# Side-chain swaps in a minibinder against a Pseudonocardia DUF6194 protein

The target was a DUF6194 domain-containing protein from Pseudonocardia, possibly a single domain of it. The binder was a helical minibinder of 65 residues.

Target sequence: MDIASIRQHIVDTHPGTSVLEAHGDLYFVHDPARDLPPERQLPWATIVTSDAHDTASRLDRPGVFRLNLGLPKALFADLWPDDAEHDPTALDVLVPHPVYGPMHWVAVLNPDTTWPAVRDLLAHAHALAERKYANASRRRDGA

Starting binder: MSRKEELFQGLIDFLEEEFGDPSPEAQKALKKFADGEITIEDVSNDEEALEFVMRFNFVWRAIQQ

Computed backbone of the complex, before any changes:
């Protein structure tokens, strides 16, 4: 799967998703009313193409990119029930996010054989973003 | 107030809503991170600090465009 195909899948199959592009990176934000202030625009998935934020994945290699997504805690725990070591530089391997793993984020470089599994995880990440959005809206309406 | 200061305050307000008030010590460290004085390794590995860092990096880079 290339970046353009992944972007198209994410936008076409996950309602309310906005795409922001900055410095060659893509950020997928659940904002169905398109009115969130900047501090509330947390992406639920990202595609990064350089080592600008972290160097854990060696994104300086030509054509290498990292797809990142945030999962529910229970689902994240099911993927890695023990403390095995992970190689965040390996292509087509689902790993805990090398920086945001404690936040239940996962990462995959250039998904290929892993894409069907990653696609299913993207649906879970989007559902989590929808729940967070709904919860935040109820809090604001309590005025 | 600058755009950066507005973003910082908005993110602190968000953290209060999600996690409860961050301690004064945590807020001071997050401000140093936002100002570029320290890196993520110096902030903390706790969930609240990482949430701030992730959101700040996303929003500040996007706003800089």
């Amino acid at each position: 799967m290339d970046i353009a195909s992944i972007r198209q899948h994410i936008v076409d199959t996950h309602p309310g998703t906005s795409v922001l592009e900055a410095h060659g990176d893509l950020y997928f934000v659940h904002d169905p009313a398109r009115d969130l202030p900047p501090e509330r625009q947390l992406p639920w998935a990202t595609i990064v193409t350089s080592d600008a934020h972290d160097t854990a994945s060696r994104l300086d290699r030509p054509g290498v990119f990292r797809l990142n997504l945030g999962l529910p805690k229970a689902l994240f725990a099911d993927l890695w029930p023990d403390d095995a070591e992970h190689d965040p530089t390996a292509l087509d391997v689902l790993v805990p996010h090398p920086v945001y793993g404690p936040m239940h984020w996962v990462a995959v470089l250039n998904p290929d054989t892993t894409w069907p599994a990653v696609r299913d995880l993207l649906a879970h990440a989007h559902a989590l973003a929808e729940r967070k959005y709904a919860n935040a809206s109820r809090r604001r309406d309590g005025a | 107030m600058s755009r950066k200061e507005e973003l910082f305050q908005g993110l602190i307000d968000f953290l209060e809503e999600e996690f409860g008030d961050p301690s004064p010590e945590a807020q001071k460290a997050l401000k140093k991170f936002a100002d570029g004085e320290i890196t993520i390794e110096d902030v903390s590995n706790d969930e609240e600090a990482l949430e701030f860092v992730m959101r700040f990096n996303f929003v500040w880079r996007a706003i800089q465009q």

The site combined charged target residues (E39, R40, R139) with a largely nonpolar surface (L42, P43, Y100, M103, W105). The binder's first helix met the charged group, while its third helix lay across the nonpolar surface and reached target H53.

All structures, and all verdicts on whether binding grew, weakened or held, came from calculation rather than measurement. Each variant was built on and compared with the working design, the best sequence up to that point.

## I40→L and R55→Q

Swapping binder loop residue I40 for leucine and third-helix R55 for glutamine left predicted affinity about the same. L40 engaged target V99 and Y100, where isoleucine had only grazed V99. Q55 stayed against target L42 but lacked arginine's hydrogen bond to the E39 backbone. With other contacts also shifting, gains and losses may have cancelled. Neither swap was kept.

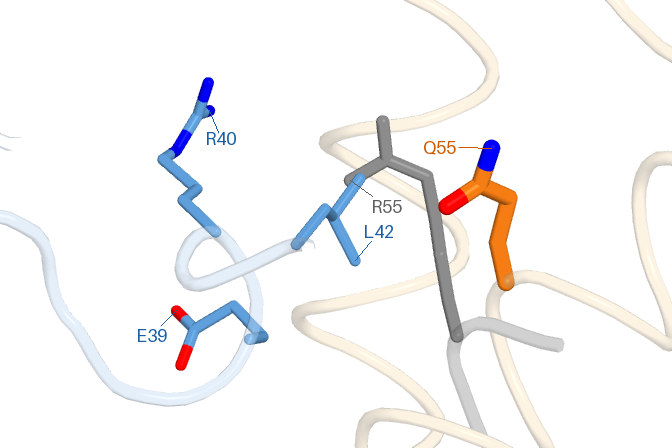
R55→Q near target E39, R40 and L42, with the old side chain gray, the new one orange and target residues blue. Each close-up shows one of several predicted models, with close polar atoms joined by dashes; some don't hold up in repeat predictions, and the text doesn't count them.

## F58→M and R61→S

The third-helix swaps F58→M and R61→S were computed to be roughly neutral. Binder F58 had rested against target P43, and the flexible methionine also reached L42, Y100 and W105. Serine preserved a hydrogen bond to target H53 and added contact with Y27. The wider contacts brought no clear advantage, and the starting sequence remained the working design.

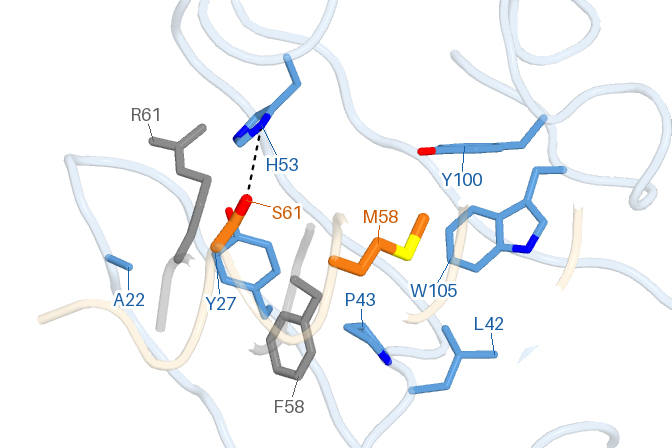
F58→M and R61→S with target Y27, L42, P43, H53, Y100 and W105.

## E18→L and E51→D

With E18→L in the first helix and E51→D in the third, predicted affinity fell. Binder E18 had formed a salt bridge with target R139, and E51 had lain against M103. Leucine cannot pair with a charge, and aspartate has less reach than glutamate. Either could have mattered, but the variant could not be placed reliably on the target, leaving its contacts unknown.

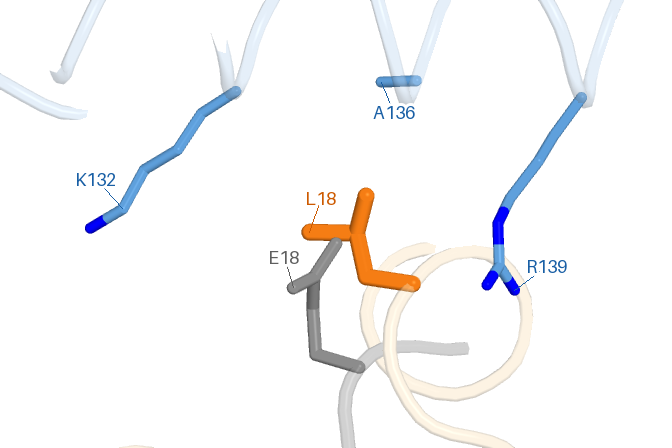
E18→L beside target K132, A136 and R139.

## G10→A and R61→N

Combining first-helix G10→A with R61→N made little difference to the calculation. Alanine's methyl group made fuller contact with target E39 than glycine had. Asparagine retained the hydrogen bond to target H53 and also touched Y27, again suggesting that binder position 61 did not need arginine. The pair was not adopted.

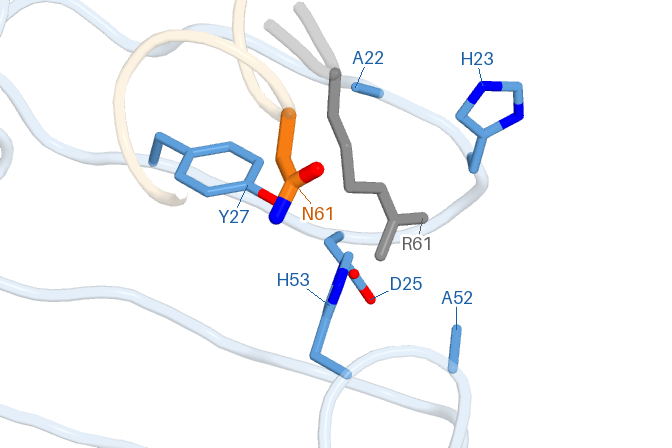
R61→N among target A22, H23, D25, Y27 and H53.

## N45→Q and L50→F

The loop swap N45→Q, together with L50→F in the third helix, was strongly disfavored by the calculation. Binder N45 had made no persistent target contact, whereas L50 had leaned on target M103. No dependable model of the complex emerged. A rigid aromatic ring may have been too bulky at position 50, although an effect on the binder's loop could not be excluded.

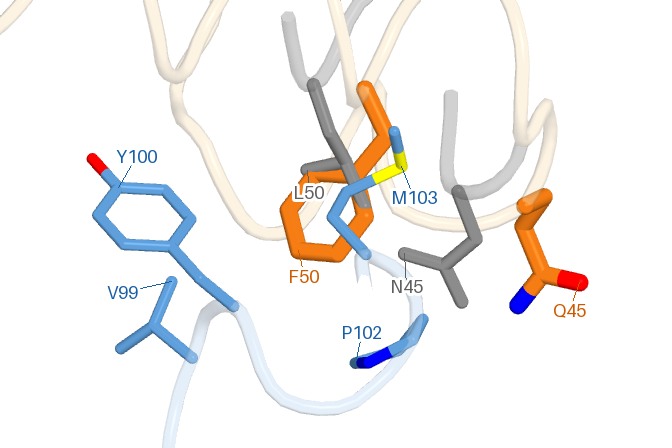
L50→F and N45→Q with target V99, Y100, P102 and M103.

## L7→I and R61→L

Predicted affinity dropped when first-helix L7 became isoleucine and R61 became leucine. Binder L7 had touched target E39, and R61 had hydrogen-bonded to H53, but the new arrangement was uncertain. Isoleucine branches close to the backbone and suits a helix less well. Leucine also lacks the polarity shared by the residues tolerated at position 61, so either swap was a plausible cause.

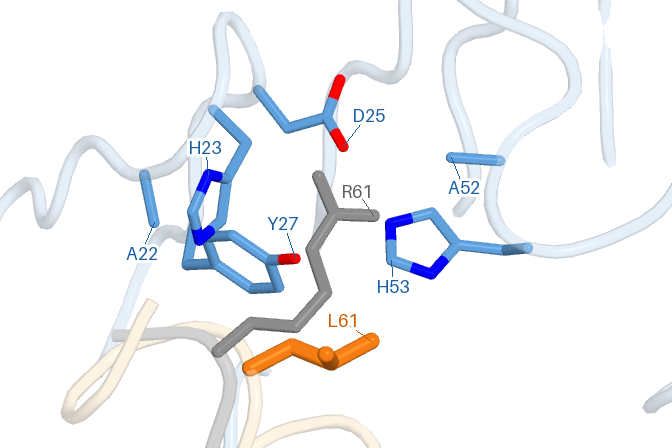
R61→L near target D25, Y27, A52 and H53.

## E18→F and V59→S

E18→F paired with third-helix V59→S was computed to be unfavorable. Phenylalanine removed the charge that had paired with target R139, while serine put a hydroxyl where valine had met the nonpolar ring of target P38. Both losses offered possible explanations, though the binder's position was too uncertain to check them.

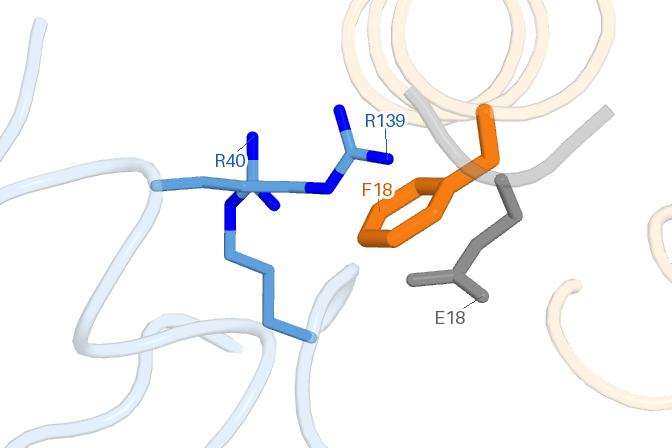
E18→F beside target R40 and R139.

## E18→P and E51→S

The calculation disfavored E18→P with E51→S, and gave no trustworthy bound structure. Proline could not keep the salt bridge to target R139 and tends to disrupt helices, while serine offered little surface to target M103. Every replacement of binder E18 had now accompanied a decline, although always alongside another swap.

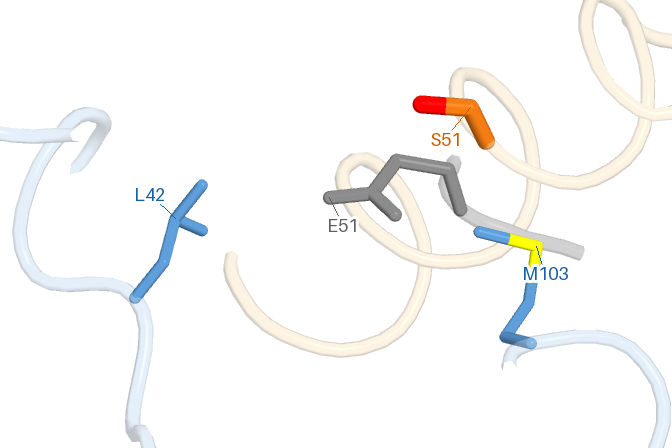
E51→S with target L42 and M103.

## D13→E and F58→I

First-helix D13→E combined with F58→I lowered predicted affinity. Binder D13 had only brushed target R40, whereas F58 had sat against P43. The new contacts could not be established. Since methionine had been tolerated at position 58, isoleucine's shorter, branched shape was a possible cause. The working design was still the starting sequence.

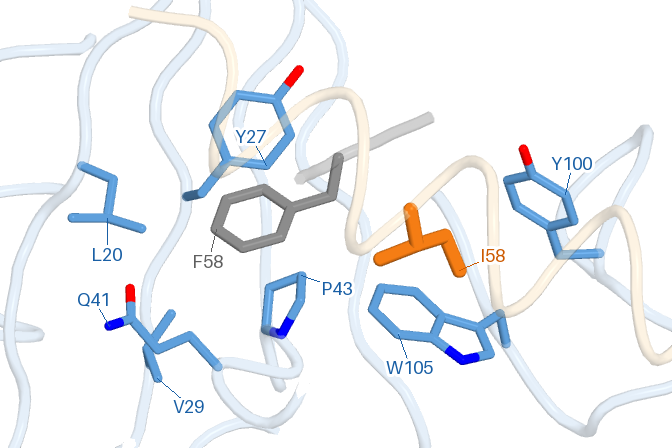
F58→I among target Y27, P43, Y100 and W105.

## L11→F and I63→H

With L11→F in the first helix and I63→H at the end of the third, predicted affinity rose sharply. Binder I63 had scarcely reached target P38. Histidine lay against both P38 and Q41 and hydrogen-bonded to the latter, as suits a flat ring bearing polar nitrogens. F11, by contrast, touched target E39 less than leucine had.

Elsewhere, binder L7 gained contact with target P38 as V59 lost it, F14 reached target L42, and I40 met target V99. The larger F11 may have adjusted how the helices sat, but neither swap was tested alone. This variant became the working design.

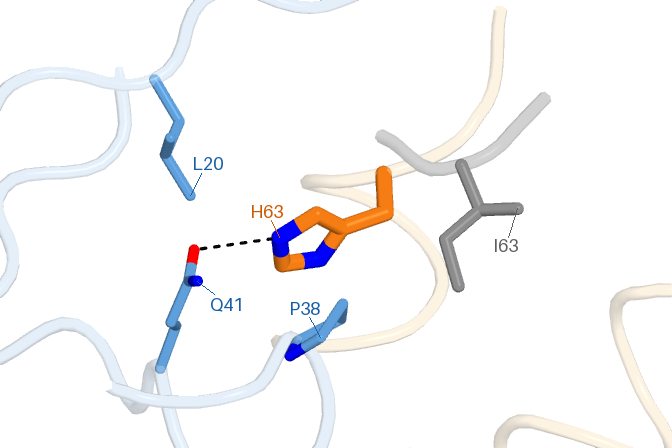
I63→H beside target L20, P38 and Q41.

## A62→V and Q64→N

The modelled interface deteriorated markedly with A62→V in the third helix and Q64→N in the tail. Binder A62 had touched target Y27, and valine reached L20 as well. N64 lost glutamine's faint contact with target A22 and H23. Meanwhile, binder V59 parted from target L42, and H63 no longer nestled against Q41. Valine's bulk may have lifted the helix end away from those residues. Both swaps were discarded.

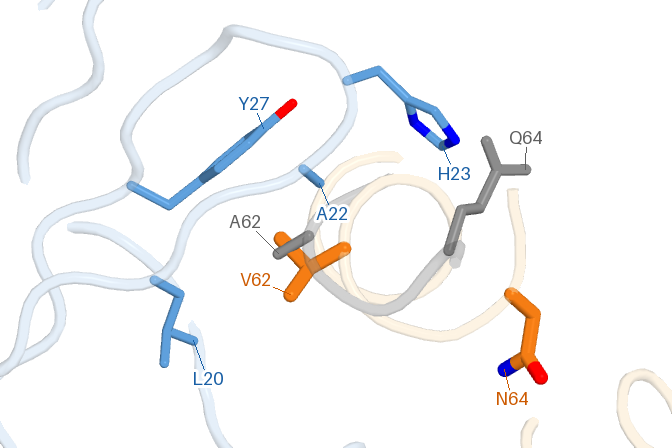
A62→V and Q64→N with target L20, A22, H23 and Y27.

## L7→K and F14→Q

The first-helix swaps L7→K and F14→Q were computed to be highly unfavorable. In the working design, L7 had covered target P38 and E39, and F14 had covered R40 and L42. Even charged side chains have hydrocarbon stems that nonpolar partners can shield. The polar replacements probably did this poorly, although no reliable placement was available to show it.

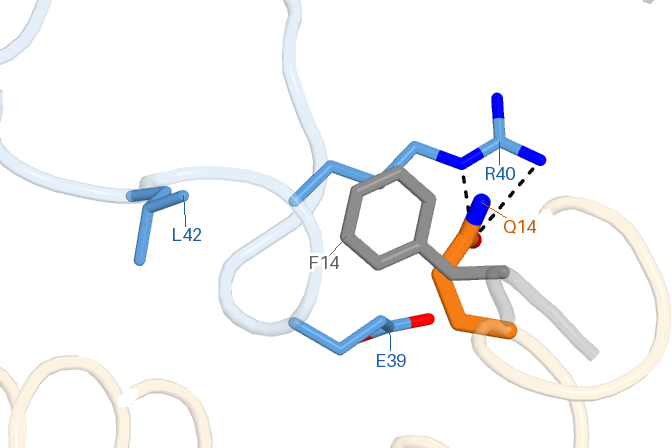
F14→Q near target E39, R40 and L42.

## L7→Q and F14→R

Predicted affinity fell steeply with L7→Q and F14→R. Binder Q7 made no lasting target contact, and R14 exchanged phenylalanine's contacts with target R40 and L42 for a salt bridge to E39. Target R40 also switched partners, from binder E17 to E18. The new charge pairs apparently could not make up for the lost nonpolar contacts, and L7 and F14 were retained.

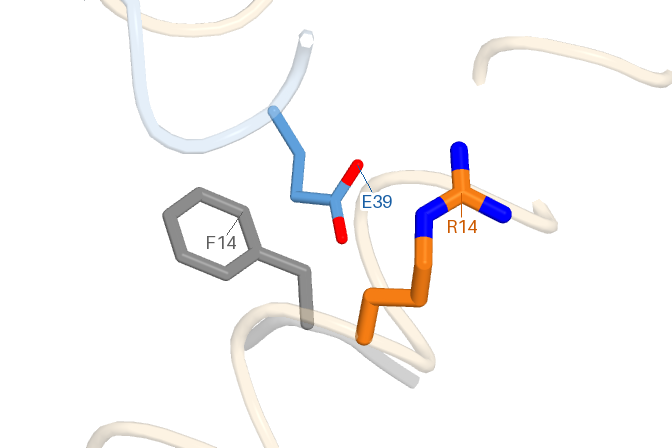
F14→R beside target E39, with the old binder superimposed on the new pose.

## F58→Y and A62→W

The third-helix pair F58→Y and A62→W was heavily disfavored by the calculation. Binder F58 had fitted among target P43, Y100 and W105, with A62 against Y27. The variant's binding geometry remained unresolved. Tyrosine may have buried an unpartnered hydroxyl, or tryptophan may have overfilled alanine's space, in line with the valine variant.

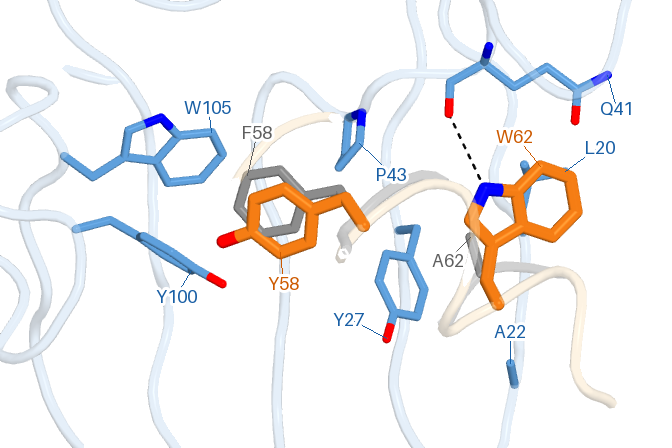
F58→Y and A62→W among target L20, Y27, P43, Y100 and W105.

## E17→Q and R61→K

Predicted affinity held roughly steady with first-helix E17→Q and R61→K. Glutamine replaced the salt bridge to target R40 with a hydrogen bond and lost contacts with R139 and R140. Lysine stayed against target Y27 and H53 without arginine's hydrogen bond. The lost interactions therefore seemed dispensable here, but the working design was left unchanged.

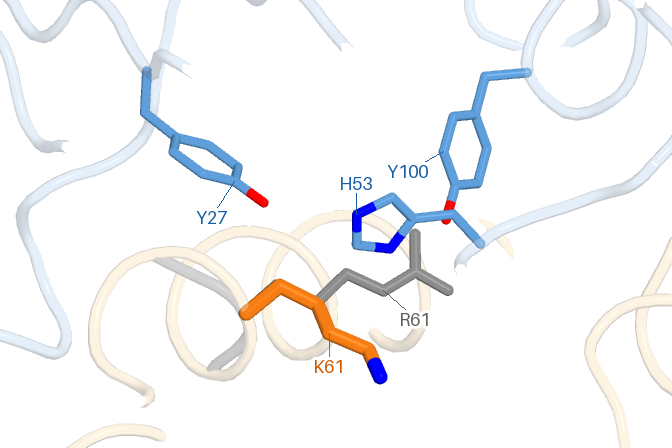
R61→K with target Y27, H53 and Y100.

## R61→S and H63→Q

The modelled interface improved with R61→S and H63→Q. Serine kept contact with target Y27 but released H53, and glutamine kept P38 but released Q41. Binder F58 newly reached target T46. These contacts did not readily explain the gain, since hydrogen bonds disappeared at both positions. A smaller residue at 61 may have let the helix settle, although R61→S had been neutral alongside F58→M. Both swaps were carried forward.

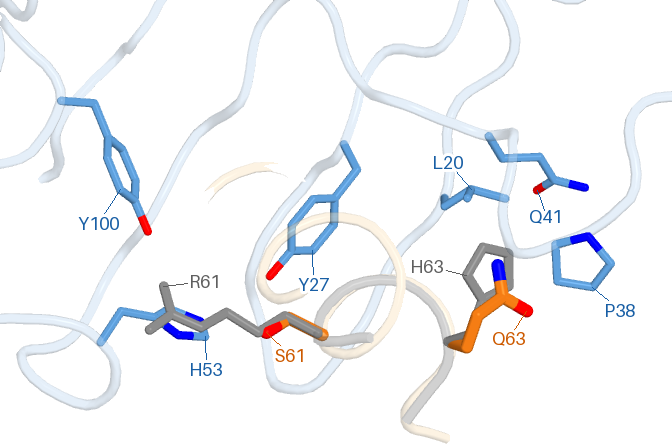
R61→S and H63→Q near target Y27, P38, Q41 and H53.

## The resulting design: L11→F, R61→S and I63→Q

This last variant was the best overall, with predicted affinity far above that of the start and a confidently modelled interface.

Final binder: MSRKEELFQGFIDFLEEEFGDPSPEAQKALKKFADGEITIEDVSNDEEALEFVMRFNFVWSAQQQ

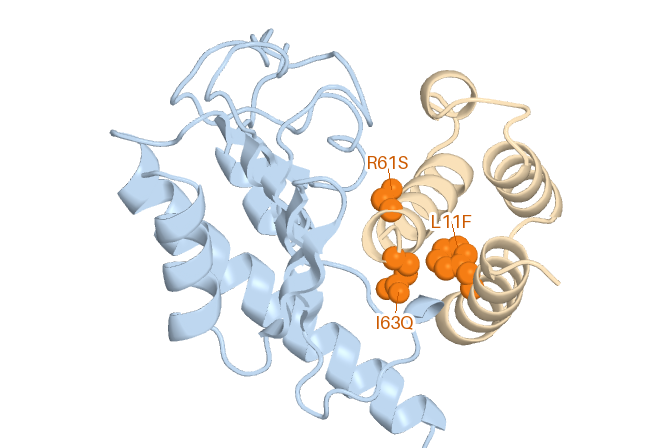
The whole final complex, with the target pale blue, the binder pale orange and the altered side chains F11, S61 and Q63 as orange spheres.

## What the predictions favored

Because swaps came in pairs, preferences at single positions remained inferences. The predictions favored a nonpolar third-helix face, with binder L50, M54, F58 and V59 covering the target surface around L42, P43, Y100 and W105. Position 58 accepted phenylalanine or methionine. On the first helix, they favored hydrophobic L7 and F14 over target P38 to L42, a salt-bridge or hydrogen-bond partner for target R40 at position 17, and glutamate at 18.

The best designs combined binder F11 with histidine or glutamine at 63, beside target P38. Position 61 tolerated several polar side chains, while 62 appeared to need a small one against target Y27.

The calculations argued against polar replacements at binder positions 7 and 14, added bulk at 50 or 62, shorter side chains at 51, isoleucine or tyrosine at 58, serine at 59 and leucine at 61. Overall, a close nonpolar fit seemed to matter more to predicted affinity than adding a hydrogen bond or salt bridge.